Review of minibinder designs against a DUF3127 domain-containing protein from Bacteroidota

Target sequence: MEIRGKIFQVLPLQSGVSQSSGREWKKQEYVLETNDQYPRKICFQLFGDKVDQYPVNVGDDVVVSVDIDSREYNGRWYTNISAWKIEKVGDMPPMVDSANIPPVDFIPSDPTQSNDDLPF

Starting binder sequence: SLMEYQGAMYELIELAGGKAAPFFIPDQPIMDRLAAGVMTEEEVEELYQEMRRYIRRNFSREEQREMLRVAREVREALLEIVRAQ

Co-folded model of the target and the binder:
Amino acid sequence: MEIRGKIFQVLPLQSGVSQSSGREWKKQEYVLETNDQYPRKICFQLFGDKVDQYPVNVGDDVVVSVDIDSREYNGRWYTNISAWKIEKVGDMPPMVDSANIPPVDFIPSDPTQSNDDLPF
Amino acid sequence: SLMEYQGAMYELIELAGGKAAPFFIPDQPIMDRLAAGVMTEEEVEELYQEMRRYIRRNFSREEQREMLRVAREVREALLEIVRAQ
């Protein structure tokens, strides 16, 4: 799943070293504001080395790849939103333009307009 | 300490490939009960058994070995907090 918007807040990094394994752990939380008619704030979290791999600042326009899942506890459902990739809009490959990549449009699934002798 | 519990849970999430499972994240009900000092050793054991069942059901035997070890660290960190209440 992907969520899109602008980084509204970067919360303080949580980090430490596991006593038993000696491994460093990291967790960072972010708030994204959607760019919709009715903007929403989405708090998501990122773990481990990915925190260092995907540096972002407040005001950055991003596409965040997330896992969204929920757990029931005492008749209530609690939802977690966990990122595994963050892409800044200016850092994205020019791939979503139909002019440059072979996306779904190289497979003619629309019977009306595909390959109707358009040389350009 | 609370930080040790959280740290062990985050390590478990990393072992799961960086994807969060609901039971791996310290959620509001657990954090609220820990802060209020009302969590019991029985509740810690129940949480641990749920984590263990989830791990055994959803991961390969190679993945399970480290994940189960870290799940025991979660249990020990929680017991330390509960016993200090």
């Amino acid at each position: 799943m992907e969520i899109r918007g602008k980084i509204f807040q970067v919360l303080p990094l949580q980090s430490g070293v596991s006593q038993s394994s000696g491994r460093e752990w990291k967790k960072q939380e972010y708030v994204l504001e959607t760019n919709d008619q009715y903007p929403r704030k989405i708090c998501f979290q990122l773990f481990g080395d990915k925190v260092d791999q995907y540096p972002v600042n407040v005001g950055d326009d991003v596409v965040v790849s997330v896992d969204i899942d929920s757990r029931e506890y005492n008749g209530r459902w609690y939802t977690n939103i966990s990122a595994w990739k963050i892409e800044k809009v200016g850092d994205m490959p020019p791939m979503v333009d139909s002019a440059n990549i072979p996306p779904v449009d190289f497979i003619p699934s629309d019977p009306t307009q595909s390959n109707d002798d358009l040389p350009f | 300490s609370l930080m040790e519990y959280q740290g062990a849970m985050y390590e478990l999430i990393e072992l799961a490939g960086g994807k969060a499972a609901p039971f791996f994240i310290p959620d509001q009900p657990i954090m609220d009960r820990l802060a209020a000092g009302v969590m019991t050793e029985e509740e810690v054991e129940e949480l641990y058994q749920e984590m263990r069942r989830y791990i055994r059901r959803n991961f390969s035997r190679e993945e399970q070995r480290e994940m189960l070890r870290v799940a025991r660290e979660v249990r020990e960190a929680l017991l330390e907090i509960v016993r200090a209440q």

All structures here, and all judgments of whether an edit helped binding, were computed rather than measured.

Design 1. In the Gly7Asn variant, the binder's hold on the target was predicted to be stronger. The starting binder had no reliable placement on the target. Asn7, in the first helix, lay against target Val17 and hydrogen-bonded to its backbone and to Trp25. The amide probably supplied an anchor that glycine, with no side chain, could not. This became the working design.

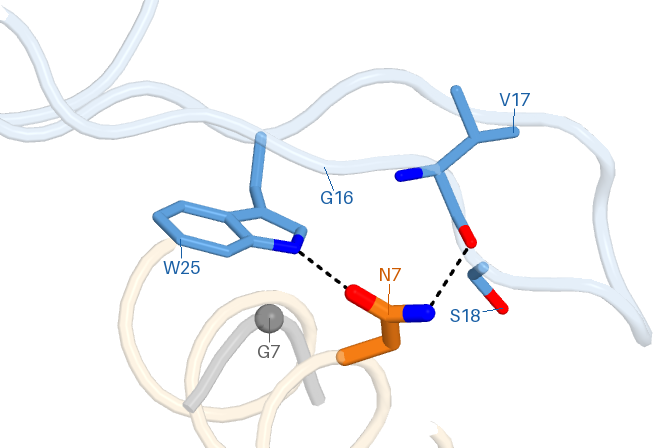
Gly7Asn near target Val17 and Trp25, with the old side chain in gray, the new one in orange and target residues in blue. Only one of the repeated predictions is pictured each time, with dashes for its possible hydrogen bonds; the discussion ignores those that don't recur across predictions.

Design 2. For Glu14Tyr, the predicted binding outlook was strongly negative. Glu14, also in the first helix, had touched target Trp25 and Gly48 and hydrogen-bonded to the backbones of Lys26 and Gly48. With tyrosine, the binder could no longer be placed with confidence, suggesting that this pose relied on those backbone bonds. Glu14 stayed.

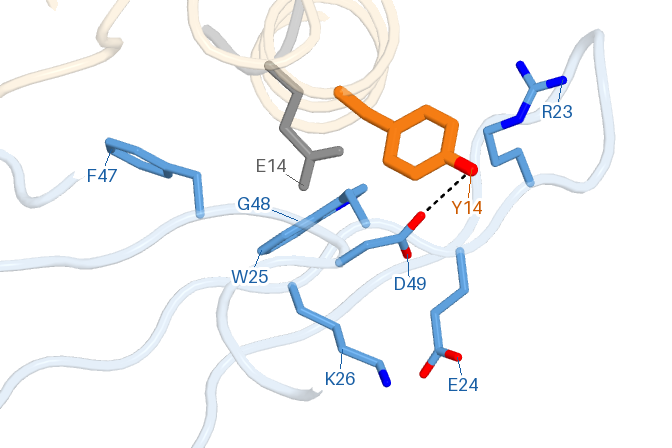
Glu14Tyr with target Trp25, Lys26, Phe47 and Gly48.

Design 3. With Arg33Lys, the complex was expected to be less stable. Arg33, in the second helix, had rested against target Tyr73, whereas lysine only grazed Tyr73 and Asn74. Binder Leu47 also lost Tyr73, and binder Gly18 lost its backbone hydrogen bond to target Ser82. Positive charge alone was apparently no substitute for arginine, which was retained.

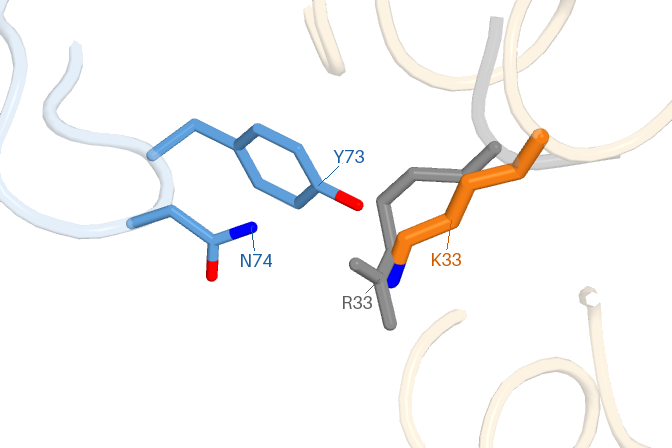
Arg33Lys beside target Tyr73 and Asn74.

Design 4. According to the model, Pro29Tyr sharply diminished binding. Pro29, in the second helix, had sat against target Tyr73 and Tyr78, and the variant had no dependable pose. The larger ring may not have fitted the binder as it then lay, though no new contacts were available to confirm this. The edit was dropped.

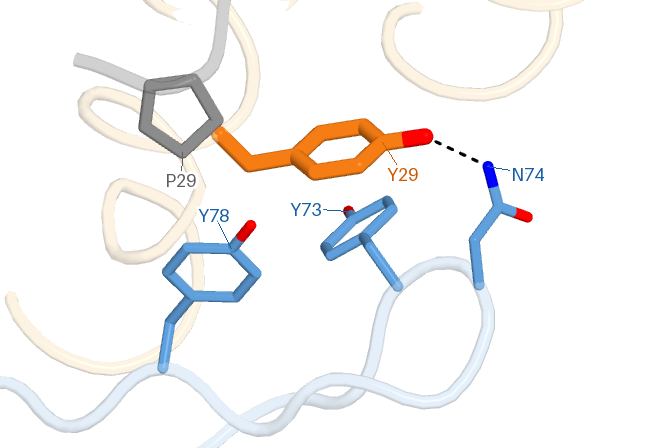
Pro29Tyr with target Tyr73, Asn74 and Tyr78.

Design 5. Pro26Met gave the binder a stronger predicted hold. Pro26, in the second helix, had only brushed target Tyr78, Thr79 and Asn80; methionine reached Tyr73, and the pose shifted. Binder Glu14 left target Trp25 and the Lys26 backbone for Phe47, Glu11 switched its hydrogen bond from target Ser21 to Ser20, and Pro22 met target Arg71. The benefit may have come from this reseating as much as from the flexible, nonpolar side chain itself. Met26 joined Asn7 in the working design.

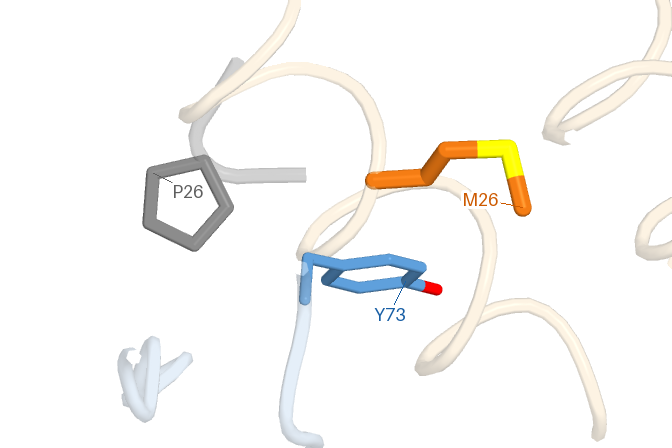
Pro26Met near target Tyr73, with the old binder laid onto the new pose.

Design 6. The computed outlook for Asn7Glu was very unfavorable. Binder Asn7 had hydrogen-bonded to target Trp25 and the Val17 backbone while nestling against Val17; glutamate kept only a faint contact with Trp25. An amide can both donate and accept hydrogen bonds, while a carboxylate only accepts, so glutamate's chemistry or extra length probably spoiled the fit. Asn7 remained.

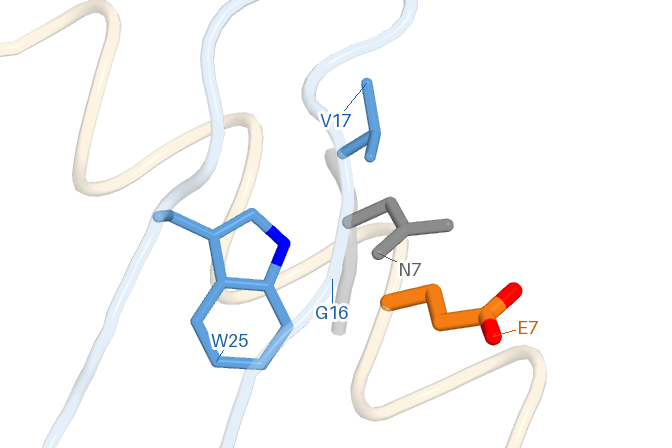
Asn7Glu beside target Gly16, Val17 and Trp25.

Design 7. Once the binder acquired Ile25Phe, the modelled complex was much less stable. Ile25, in the second helix, had fitted among target Asp69, Ser70, Arg71, Tyr78 and Asn80. Phenylalanine lost Ser70 and Tyr78, and binder Pro22 came away from Arg71. This site seemed to suit a compact, branched side chain better than a broad ring, and Ile25 was kept.

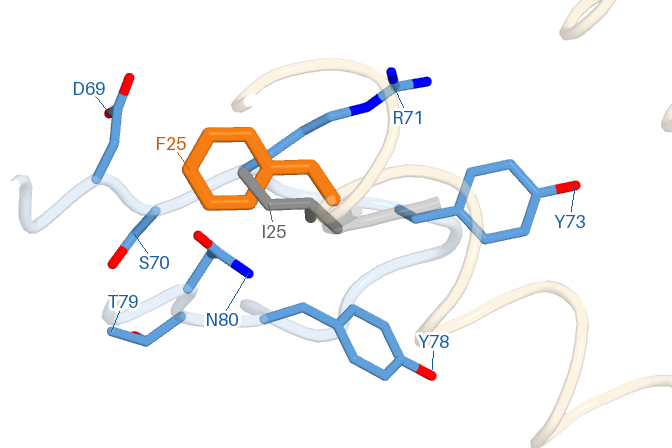
Ile25Phe among target Asp69, Ser70, Arg71, Tyr78 and Asn80.

Design 8. Pro29Tyr, now made alongside Met26, greatly enhanced binding in the model. Tyrosine kept proline's contacts with target Tyr73 and Tyr78 and added a hydrogen bond to Asn74. Binder Asp32 gained a hydrogen bond to Tyr78, while Gln28 stopped leaning on that ring. Only Met26 distinguished this design from design 4, so the shifted pose had probably made room for the tyrosine. The working design now carried Gly7Asn/Pro26Met/Pro29Tyr.

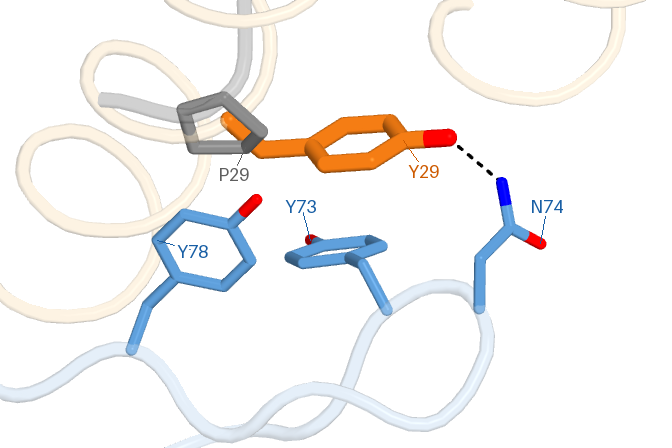
Pro29Tyr with target Tyr73, Asn74 and Tyr78.

Design 9. In the Tyr29Trp variant, the predicted hold was weaker. Like tyrosine, tryptophan met target Tyr73 and Tyr78 and hydrogen-bonded to Asn74, but binder Leu47, in the third helix, lost its contact with Tyr73. The bulkier ring may have disturbed the packing around that target residue. Tyr29 stayed.

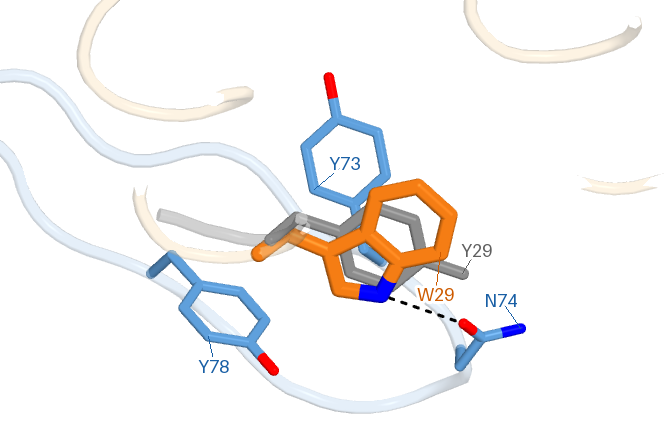
Tyr29Trp against target Tyr73, Asn74 and Tyr78.

Design 10. The predicted outlook for Ala8Lys was neutral. Neither side chain at this first-helix position made lasting contact with the target, which probably explains why the added length and charge mattered so little. The edit was not carried forward.

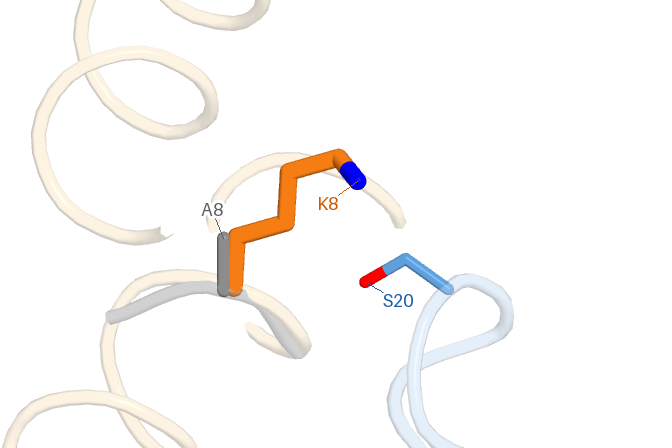
Ala8Lys with target Ser20.

Design 11. With Met26Phe, the complex was computed to be less stable. Binder Met26 by now only skimmed target Tyr73. Phenylalanine made fuller contact with it, but binder Ile25 lost target Tyr78. The rigid ring may have gained its contact at its neighbor's expense, and Met26 was retained.

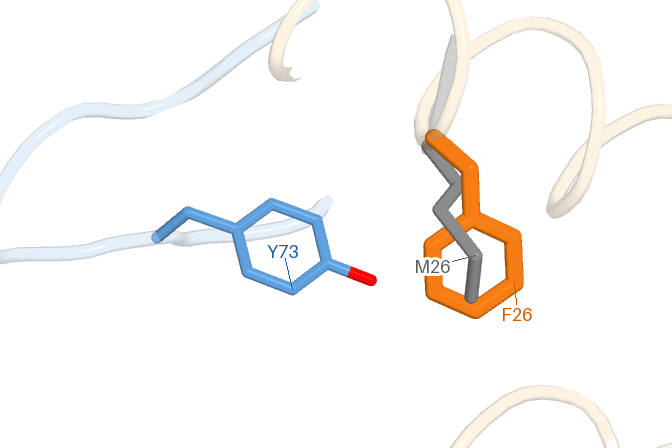
Met26Phe beside target Tyr73.

Design 12. By the model's account, Arg33Trp diminished binding. In this pose binder Arg33 made only glancing contact with target Asn74, as did tryptophan, so the contacts did not explain the decline. The working design kept arginine.

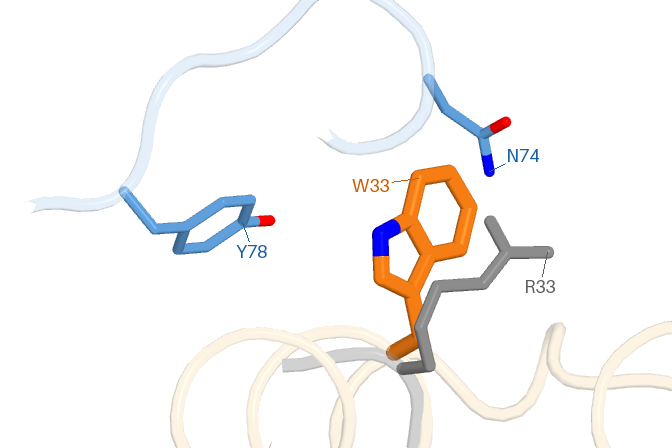
Arg33Trp near target Asn74 and Tyr78.

Design 13. Asp32Phe loosened the binder's predicted hold. Asp32, in the second helix, had formed a salt bridge with target Arg76 and a hydrogen bond with Tyr78. Phenylalanine lay against Tyr78 but could make neither bond, and ring contact was apparently poor compensation. Asp32 remained.

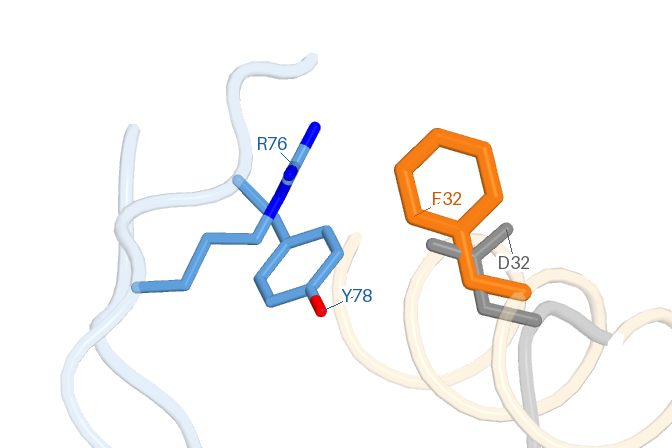
Asp32Phe with target Arg76 and Tyr78.

Design 14. For Gln6Ile, the computed outlook was essentially unchanged. Gln6, in the first helix, had just reached target Trp25, and isoleucine settled against it. Target Tyr78 meanwhile gained contact with binder Gln28 and lost it with Ile25. The extra nonpolar contact brought no evident net benefit, so the edit was not adopted.

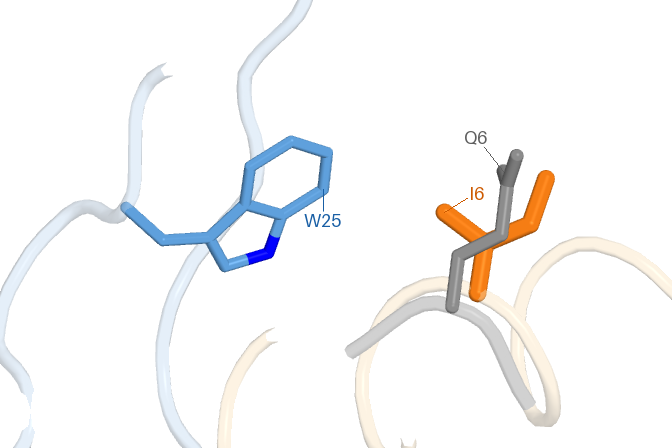
Gln6Ile beside target Trp25.

Design 15. With Glu14Tyr on the current working design, the complex was expected to be about as stable as before. Tyrosine kept glutamate's contact with target Phe47 and added Arg23, while binder Glu11 traded its hydrogen bond to Ser18 for a salt bridge with Arg23. Unlike in design 2, Glu14 had no bonds to the target backbone to lose, which probably explains the tolerance. Glu14 stayed.

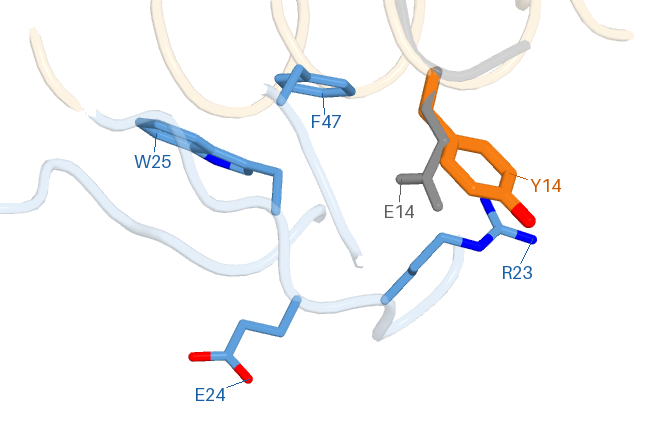
Glu14Tyr with target Arg23, Trp25 and Phe47.

Design 16. The model indicated that Glu4His had no real effect on binding. Glu4, near the start of the first helix, had only grazed target Gln19, and histidine found no consistent partner. Little seemed to be at stake at this edge of the interface, and Glu4 was kept.

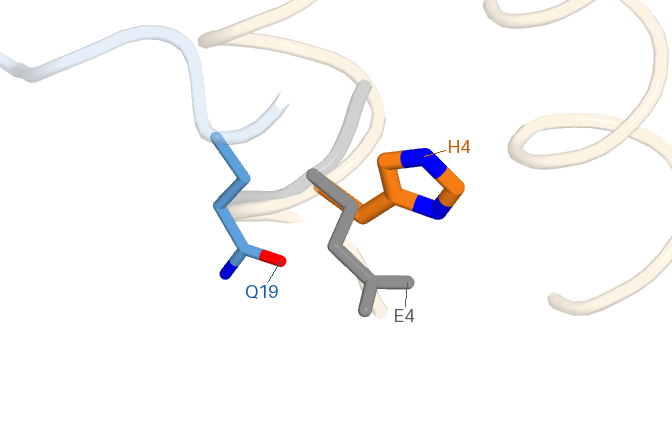
Glu4His near target Gln19.

Design 17. In the Glu73Arg variant, the predicted hold was about the same. Glu73, in the binder's fourth helix, had hydrogen-bonded to target Ser20; arginine instead lay along Gln19 and bonded to it. Binder Glu11 left Ser18 to touch Ser20 and bond to the Gln19 and Ser20 backbones, while Asn7 no longer rested against Val17. This polar target loop seemed to accept either charge by exchanging partners. The edit was not kept.

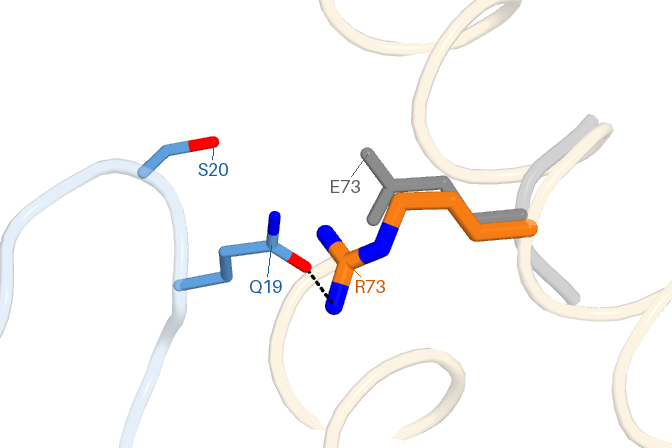
Glu73Arg with target Gln19 and Ser20.

Design 18. The binding outlook for Tyr29His was neutral in the model. Histidine preserved the contacts with target Tyr73 and Tyr78 but hydrogen-bonded to Tyr78 in place of Asn74. Binder Gln28 and Asp32 closed against Tyr78 as Ile25 left it, and Glu50 came against target Arg71. A smaller polar ring thus appeared sufficient, with the Asn74 bond replaceable. Tyr29 was retained.

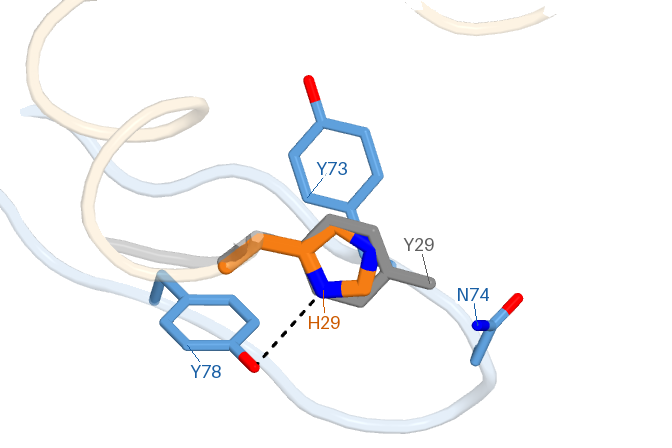
Tyr29His among target Tyr73, Asn74 and Tyr78.

Design 19. With Gln28Tyr, the modelled complex was about as stable as before. Gln28, in the second helix, had hydrogen-bonded to the backbone of target Thr79. Tyrosine instead lay over Thr79 and Asn80 and bonded to Asn80, while binder Asp32 drew against Tyr78. The exchange appeared to be an even one, and Gln28 stayed.

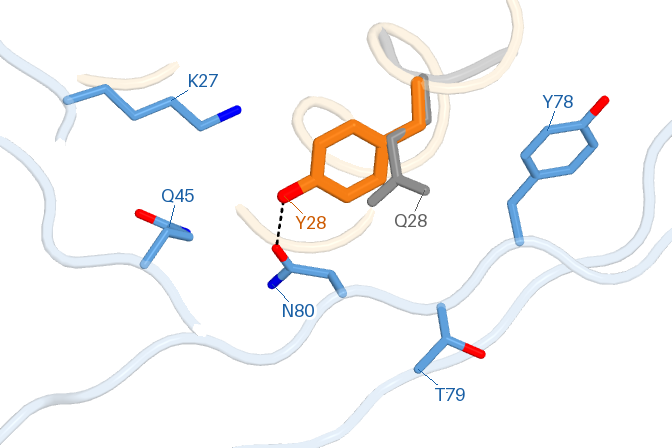
Gln28Tyr near target Tyr78, Thr79 and Asn80.

The best design overall was design 8, Gly7Asn/Pro26Met/Pro29Tyr, which had a confidently modelled interface and far better predicted binding than the start.

Final binder sequence: SLMEYQNAMYELIELAGGKAAPFFIMDQYIMDRLAAGVMTEEEVEELYQEMRRYIRRNFSREEQREMLRVAREVREALLEIVRAQ

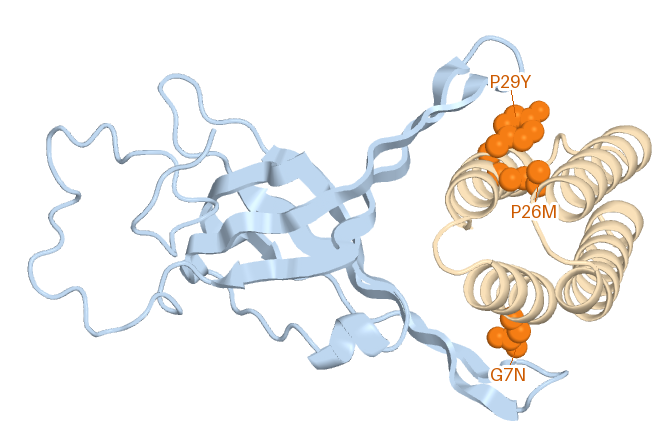
The whole final complex, with the target in pale blue, the binder in pale orange and side chains that differ from the start as orange spheres.

For this target, the predictions favored a binder that gripped two areas. In the first helix, they favored a short, neutral amide at position 7, bonded to target Trp25 and the Val17 backbone. In the second, they favored branched Ile25 among target Asp69 to Arg71, Tyr78 and Asn80; flexible methionine at 26; tyrosine or histidine at 29 against target Tyr73 and Tyr78; and acidic Asp32 paired with target Arg76 and Tyr78. Arginine was preferred at 33, for reasons that remained unclear.

Other binder residues supported the modelled interface but were never varied. Tyr10, Ile13 and Phe24 covered target Phe47, Glu11 bonded to Ser18, and Ala21 touched Asp69. Glu50 formed a salt bridge with target Arg71, Arg69 bonded to Ser20, and Leu47 met Tyr73, a contact lost in two designs with weaker predicted binding. Binder positions 4, 6, 8, 14, 28 and 73 tolerated the edits tried in the final pose, without gain.

The predictions argued against glutamate at 7, phenylalanine at 25, 26 or 32, tryptophan at 29 or 33, and lysine at 33. They also argued against judging an edit apart from its background: tyrosine at 29 was favored only with Met26 present, and tyrosine at 14 was tolerated only in the later pose.